The target was an N-acetyltransferase from Nocardioidaceae.

Target sequence: MRLPATVATERLTLDLILPDEAARMVAATPDGRDPRWHPDYPRQDDRDAASMVKGSDAGAGWGPRHVTRTFDGLVFGSIGFFGPPAPADDGVDEAEIGYGLVADARGRGVATEAVRALLAQADALGVRVRASVLPDNAASIRVLAKCGFTELRGANEDGELVMARPLRSPG

Starting nanobody, numbered sequentially along the chain: QVQLVESGGGLVQPGGRLRLSCAASGFSFSPYSMQWYRQSPGTERELVAAIRGVDGSTDYGDSVKGRFTISRDNAKTTVYLEMNSLKPEDTATYYCSATQMWRTYWGRGTQVTVSS

Predicted complex (target, then binder):
Amino acid sequence: MRLPATVATERLTLDLILPDEAARMVAATPDGRDPRWHPDYPRQDDRDAASMVKGSDAGAGWGPRHVTRTFDGLVFGSIGFFGPPAPADDGVDEAEIGYGLVADARGRGVATEAVRALLAQADALGVRVRASVLPDNAASIRVLAKCGFTELRGANEDGELVMARPLRSPG
Amino acid sequence: QVQLVESGGGLVQPGGRLRLSCAASGFSFSPYSMQWYRQSPGTERELVAAIRGVDGSTDYGDSVKGRFTISRDNAKTTVYLEMNSLKPEDTATYYCSATQMWRTYWGRGTQVTVSS
Repeated sequence: MRLPATVATERLTLDLILPDEAARMVAATPDGRDPRWHPDYPRQDDRDAASMVKGSDAGAGWGPRHVTRTFDGLVFGSIGFFGPPAPADDGVDEAEIGYGLVADARGRGVATEAVRALLAQADALGVRVRASVLPDNAASIRVLAKCGFTELRGANEDGELVMARPLRSPG
Repeated sequence: QVQLVESGGGLVQPGGRLRLSCAASGFSFSPYSMQWYRQSPGTERELVAAIRGVDGSTDYGDSVKGRFTISRDNAKTTVYLEMNSLKPEDTATYYCSATQMWRTYWGRGTQVTVSS
């Protein structure tokens, strides 16, 4: 199963993070900063996601992506999957989505827009998407609810709420 | 259940030393990056030090570089912060965190006070 290298939305461009840029994100040297990066990007979560990038195909498109404002190219977050799809206990292929934005980009509908775009890609391949979120993360819970993560699976071993988005079609 | 338990904080004179420990349990420790953050009253949390799970590389905040050393022991599922040449401005609550991509867990913190 393969996702496109670029996913576009109304306001955003979601490009796969490739190995050379991932290395610069991880190193975080002043010389290595891309001028398009928001001053607070990459965050530690973004750097850690970048550290998992292997090979030029970025996990067949399931790897981390920049969240980029299309009109000016500002990069202010990352989004992607913790890994490629794998069969869940019921045999349905499933992947876990993750995302994060710099603080001043939150509360503007950006996360919802980005998540919906990757959900549409997963839907086209028949992949169910889940997310895990700490119970006190009200902002992320609202984003997931808006995106249709209506299958509540209770807490995992780590105390996170596990929410899944049921497949819409073709079931 | 994930637990991150910090210890080793306390009161120390300027110029002194402390070693913080963070004992981790309830998750697969070695692939996680580990961090120390600190927070003083009226400020945002700031990164002090990080050590990556994938390759063990380290990274430090500018104000602590050369004075603090982060290390990890995967067999004991523990991360350490060696703090040398402590200054009053190092006074803060120190938090351990564990990160794998967009998943982050936090400890409850240990107080470090540098005062004569």

All structures and binding outcomes here were predicted from modelled interfaces rather than measured.

## Variant 1: R52N and M101G

The binder's Arg52, in CDR2, lay against target Val26 and near the similarly charged Arg47. Its Met101, in CDR3, contacted target Ala49, Met52 and Phe82 and made a backbone hydrogen bond to Asp48.

Bearing R52N and M101G, the binder was predicted to bind far less strongly and was set aside. No reliable complex emerged. Removing methionine's nonpolar side chain may have left a cavity, though either mutation could have been responsible.

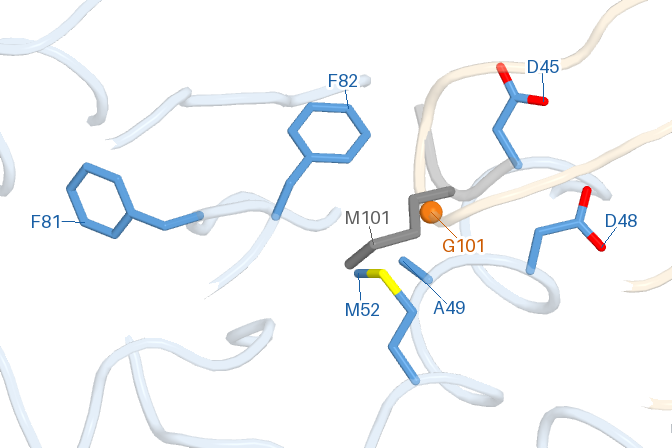
M101G beside target Asp48, Ala49, Met52 and Phe82, with the old side chain gray, the new one orange and target residues blue. In every panel, a dashed line is a polar contact in that particular model; some don't hold up in repeat predictions, and the text doesn't count them.

## Variant 2: P31L and Q100Y

The binder's Pro31, in CDR1, had no consistent contact, while Gln100, in CDR3, only grazed target Asp48 and Phe82.

The model indicated improved binding, and this variant became the incumbent. Tyr100 rested against target Met52 and Phe82, and Leu31 brushed Met52. The pair probably covered this nonpolar patch better, as aromatic rings suit both methionine and phenylalanine neighbors.

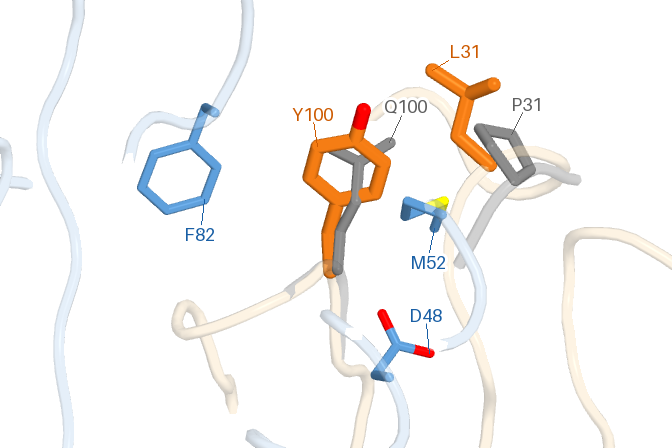
Q100Y and P31L with target Asp48, Met52 and Phe82.

## Variant 3: R52S and T99S

The incumbent's Arg52 sat near target Arg47, and its Thr99, in CDR3, pressed against target Asp45 and Asp48.

Carrying R52S and T99S, the binder was expected to attach much less firmly, so the incumbent stayed. Ser52 made no lasting contact, and Ser99 scarcely reached target Asp48. The binder's Gln1 met target Glu157, but Leu47 left Gln44, Asp59 lost its salt bridge to Arg47, and Met101 lost its bond to Asp48. Shrinking both side chains apparently cost more than removing the charge repulsion gained.

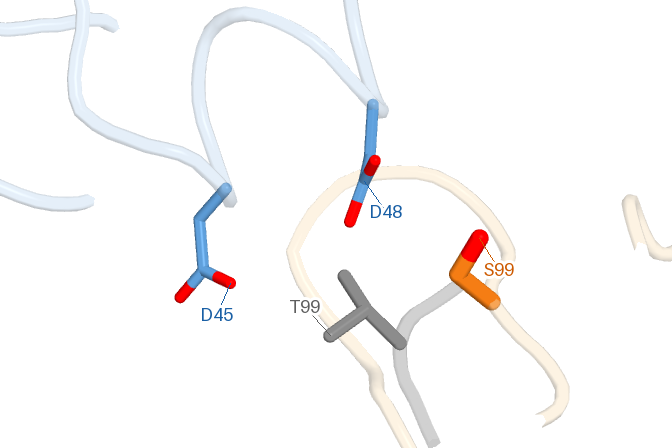
T99S beside target Asp45 and Asp48.

## Variant 4: S33P and Y105F

The binder's Ser33, in CDR1, hydrogen-bonded to target Asp48. Tyr105, in CDR3, leaned on target Asp158 and hydrogen-bonded to it and to Glu160.

With both substitutions, predicted binding was far weaker, and neither was kept. The model could not place the binder with certainty. Both mutations removed a hydroxyl, and proline may also have strained the backbone.

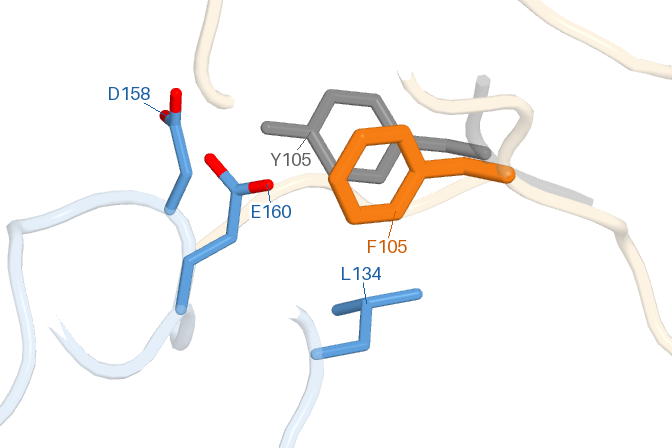
Y105F, laid onto the earlier design's pose, near target Leu134, Asp158 and Glu160.

## Variant 5: S33H and W102H

The binder's Ser33 bonded to target Asp48. Trp102, in CDR3, nestled among target Ala49, Pro64, Ser78, Ile79, Gly80, Phe82, Gly98 and Tyr99, hydrogen-bonding to Ser78.

The model indicated severely impaired binding, and the incumbent stood. No dependable binding geometry was found. Smaller, more polar histidine probably filled tryptophan's pocket poorly, and it may also have been too bulky to replace Ser33.

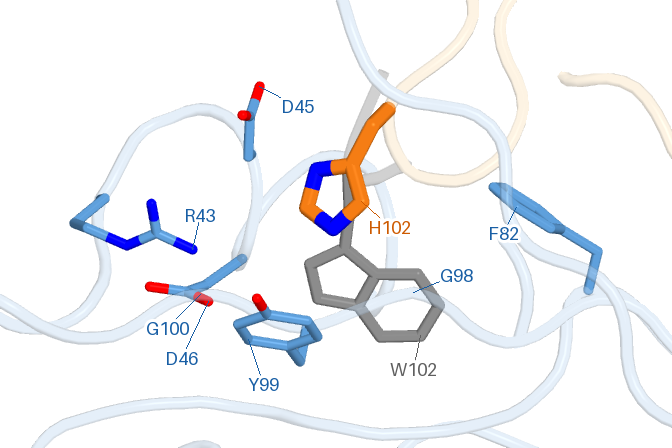
W102H with target Arg43, Asp45, Asp46, Phe82 and Tyr99.

## Variant 6: R52F and V54A

The binder's Arg52 still faced target Arg47, while Val54, also in CDR2, just reached target Ser51.

Carrying R52F and V54A, the binder was predicted to attach more firmly and became the incumbent. Phe52 lay against target Val26, Arg47 and Ser51, and Ala54 settled onto Ser51. The ring likely relieved repulsion while keeping bulk, offering a flat face that suits arginine, although alanine's share was not isolated.

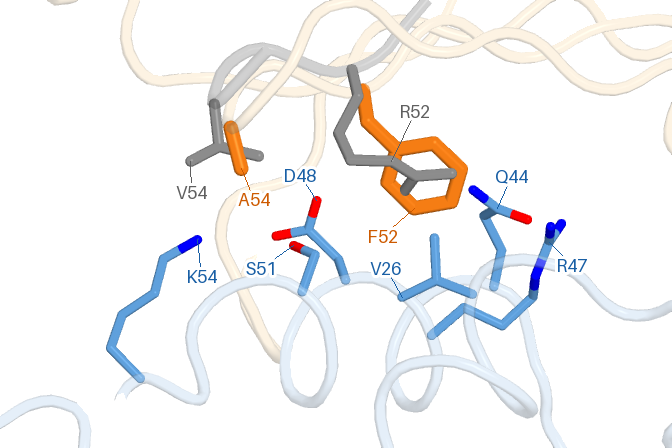
R52F and V54A with target Val26, Arg47 and Ser51.

## Variant 7: F52Q and M101L

The incumbent's Phe52 covered target Val26, Arg47 and Ser51. Met101 retained its contacts with target Asp48, Ala49, Met52 and Phe82.

Bearing these substitutions, the binder was expected to bind far less strongly and was discarded. Its position on the target was uncertain. Glutamine lacked the ring's nonpolar face, and branched leucine may not have fitted where flexible methionine had.

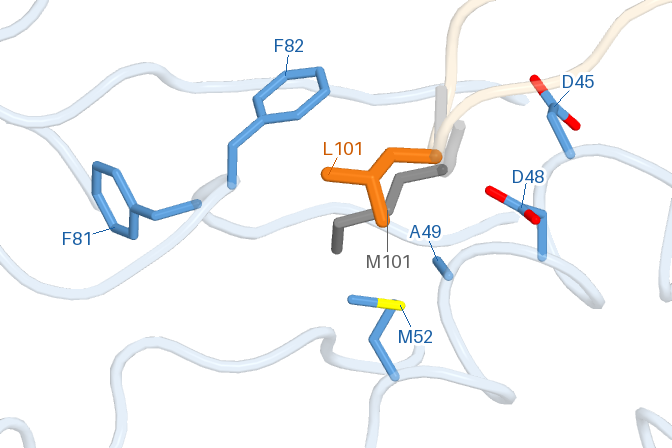
M101L beside target Asp48, Ala49, Met52 and Phe82.

## Variant 8: A54Y and T104R

The binder's Ala54 rested on target Ser51, and Thr104, in CDR3, hydrogen-bonded to target Asp45.

The model indicated impaired binding, leaving the incumbent in place. Tyr54 only skimmed target Ser51, Met52 and Lys54. Arg104 formed a salt bridge with target Asp45, but the binder's Thr99 lost contact with that aspartate. The larger side chains may have disturbed a close fit, outweighing the new charge pair.

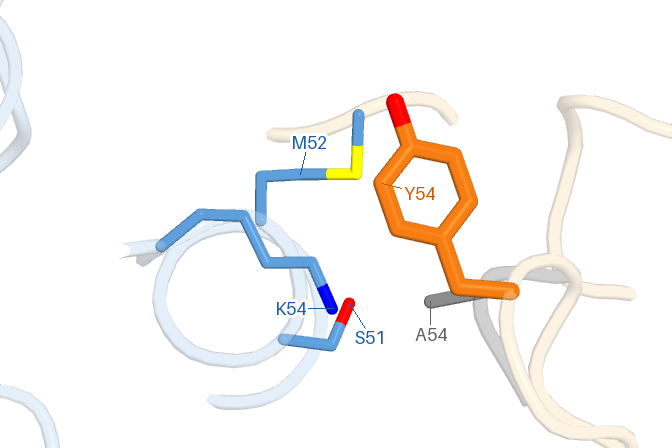
A54Y near target Ser51, Met52 and Lys54.

## Variant 9: G53A and S57T

Neither Gly53 nor Ser57, both in the binder's CDR2, touched the target consistently.

Carrying G53A and S57T, the binder was predicted to attach more firmly and took over as incumbent. Neither new residue made a persistent contact, so contacts did not explain the gain. The added methyl groups might have steadied the loop.

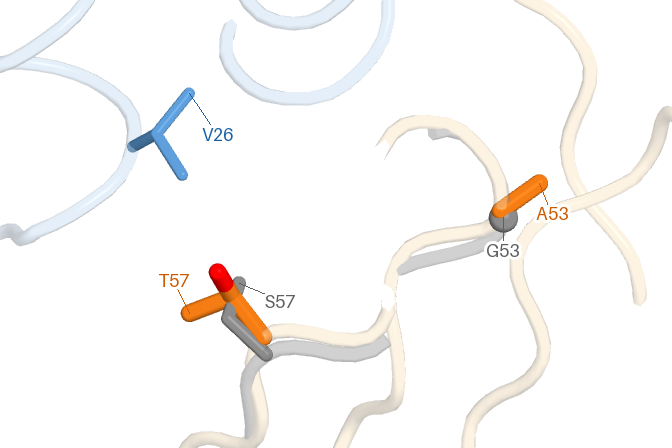
S57T and G53A, shown with target Val26.

## Variant 10: F52Y and M101F

The binder's Phe52 lay across target Val26, Arg47 and Ser51, while Met101 engaged target Asp48, Ala49, Met52 and Phe82.

Bearing F52Y and M101F, the binder had weaker predicted binding and was not retained. Tyr52 kept the ring's contacts, reached target Asp48 and hydrogen-bonded to Gln44. Phe101 kept methionine's partners, and the binder's Arg103 moved against target Glu160. However, the binder's Ala54 left target Ser51, and Trp102 left Phe81, suggesting that the extra bulk displaced neighbors.

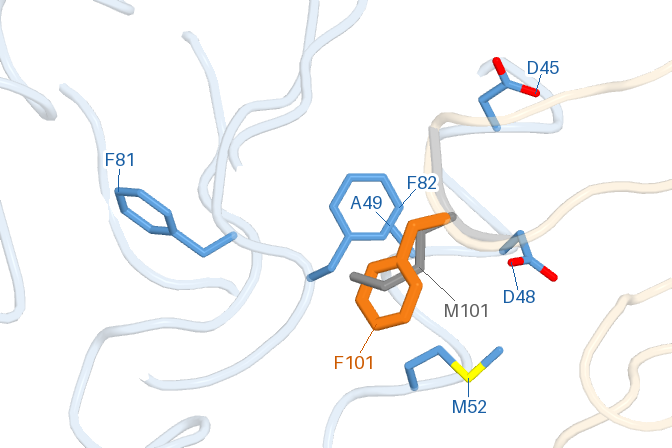
M101F beside target Asp48, Ala49, Met52, Phe81 and Phe82.

## Variant 11: A54Q and Y105F

The binder's Ala54 touched target Ser51. Tyr105 lay against target Asp158 and Glu160 and hydrogen-bonded to both.

The model indicated essentially unaltered binding, so the incumbent remained. Gln54 contacted target Ser51 and Met52 and hydrogen-bonded to Lys54. Phe105 stayed against both acidic residues without bonding, and the binder's Leu47 replaced its Gln35 against target Gln44. Either gains offset losses or the tyrosine hydroxyl mattered little. The tolerance of Y105F here made S33P the likelier cause of variant 4's decline.

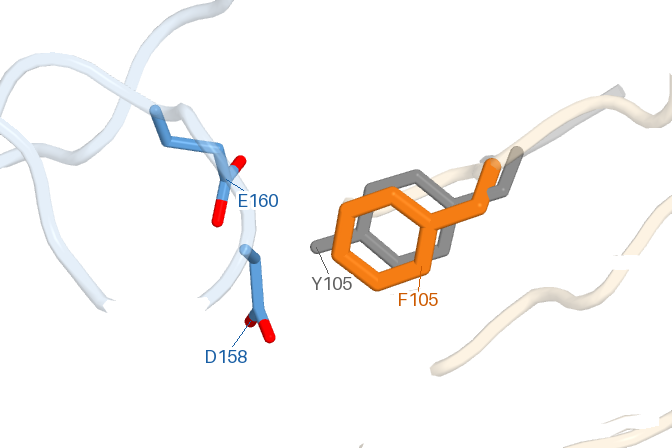
Y105F beside target Asp158 and Glu160.

## Variant 12: A54G and Y105L

The incumbent's Ala54 met target Ser51, and its Tyr105 spanned target Asp158 and Glu160.

Carrying A54G and Y105L, the binder was expected to attach less firmly, and both were dropped. Gly54 fell out of regular contact, and Leu105 reached only target Asp158. The binder's Thr99 left target Asp45, and Leu47 again replaced Gln35 at target Gln44. Reduced surface at either mutated position could explain the decline.

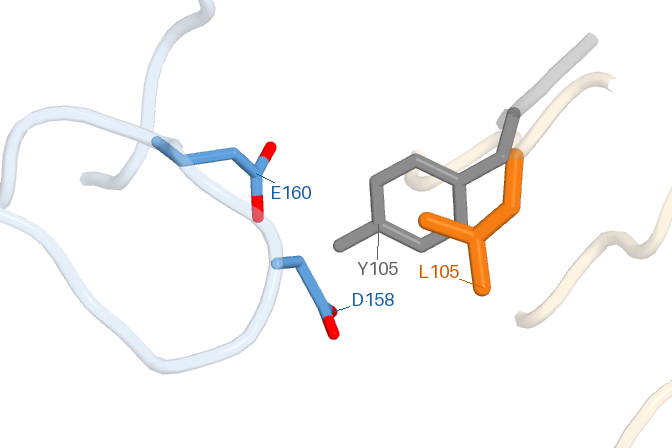
Y105L beside target Asp158 and Glu160.

## Variant 13: A50R and D59Y

In the binder's CDR2, Ala50 lightly touched target Gln44, and Asp59 formed a salt bridge with target Arg47.

With these substitutions, predicted binding was far weaker, and the incumbent held. No trustworthy complex was modelled. The pair removed a negative partner for target Arg47 and added positive charge and bulk nearby, plausibly causing both repulsion and crowding.

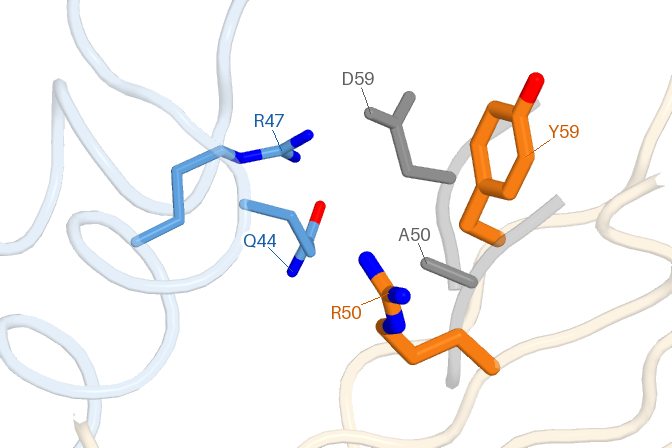
A50R and D59Y with target Gln44 and Arg47.

## Variant 14: A54S and Y105F

The binder's Ala54 sat on target Ser51, while Tyr105 bonded to target Asp158 and Glu160.

The model indicated about the same binding, and the incumbent was kept. Ser54 preserved the Ser51 contact, and Phe105 lay against both acidic residues. The binder's Arg103 pressed on target Glu160, and Leu47 took over from Gln35 at target Gln44. With no new hydrogen bond at position 54 to compensate, this suggested that the ring at 105 mattered more than its hydroxyl.

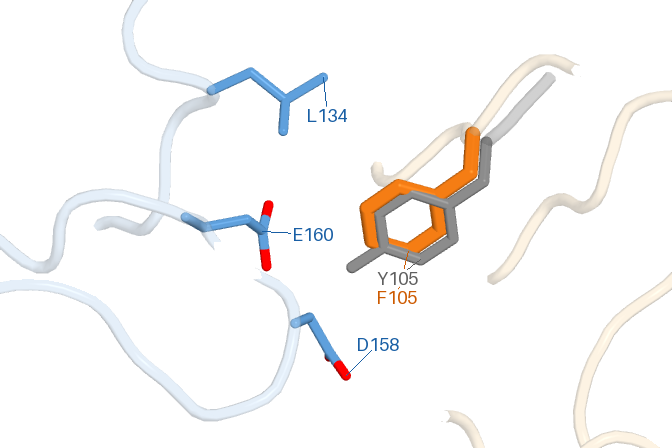
Y105F near target Leu134, Asp158 and Glu160.

## Variant 15: F52I and T99S

The incumbent's Phe52 contacted target Val26, Arg47 and Ser51, and Thr99 abutted target Asp45 and Asp48.

Carrying F52I and T99S, the binder was predicted to attach much less firmly and was set aside. Ile52 reached only target Val26, which the binder's Thr57 now also touched. Ser99 hydrogen-bonded to target Asp48 but left Asp45, and the binder's Arg103 lost its salt bridge to Glu160. Losing the ring, threonine's methyl group or both probably loosened the fit.

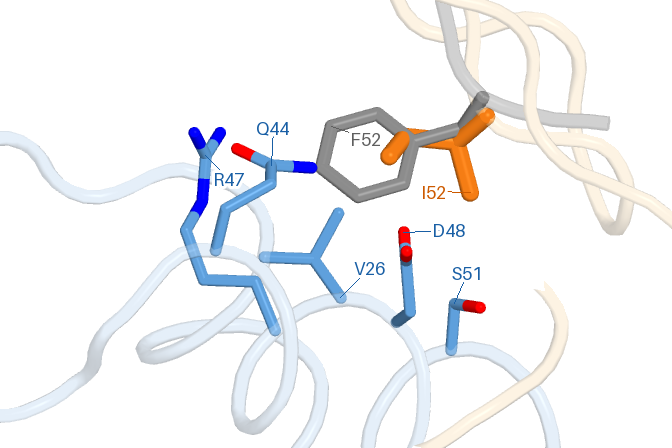
F52I with target Val26, Arg47 and Ser51.

## The final design

Variant 9 was the best overall, combining P31L, Q100Y, R52F, V54A, G53A and S57T. Its predicted binding was far stronger than the starting nanobody's, and its interface was modelled with confidence.

Final sequence: QVQLVESGGGLVQPGGRLRLSCAASGFSFSLYSMQWYRQSPGTERELVAAIFAADGTTDYGDSVKGRFTISRDNAKTTVYLEMNSLKPEDTATYYCSATYMWRTYWGRGTQVTVSS

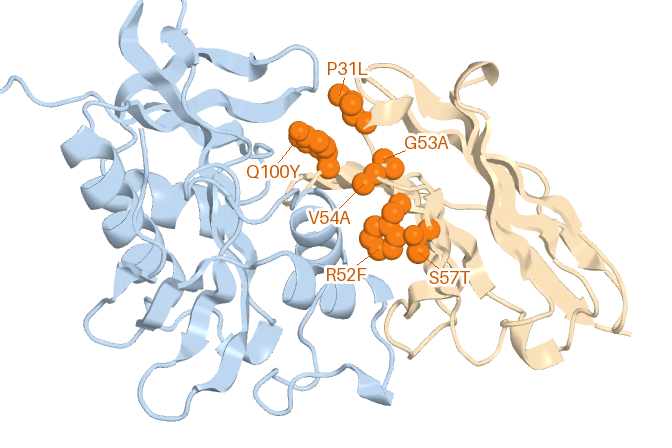
The final complex, with the target pale blue, the binder pale orange and side chains that differ from the start as orange spheres.

## What the predictions favored

Because mutations came in pairs, preferences at single positions remained inferences. The predictions favored a nonpolar CDR3 core, with Trp102 in the pocket around target Ser78 to Phe82, and Met101 and Tyr100 against target Met52 and Phe82. They also favored Phe52 over target Val26, Arg47 and Ser51, with Ala53 and Thr57 in the same loop.

Around this core, the binder's Ser33, Thr99 and Thr104 supplied small polar side chains for target Asp45 and Asp48. Its Asp59 paired with target Arg47, and its Arg103, never mutated, with Glu96 and Glu160. Position 105 accepted tyrosine or phenylalanine against target Asp158 and Glu160, while position 54 tolerated alanine, serine or glutamine.

The predictions argued against replacing Ser33, Met101 or Trp102, shrinking Thr99, giving up the aromatic ring at 52 or 105, and adding positive charge or removing negative charge near target Arg47. They also cautioned against extra bulk, since a new hydrogen bond or salt bridge did not guarantee stronger predicted binding when neighboring contacts were lost.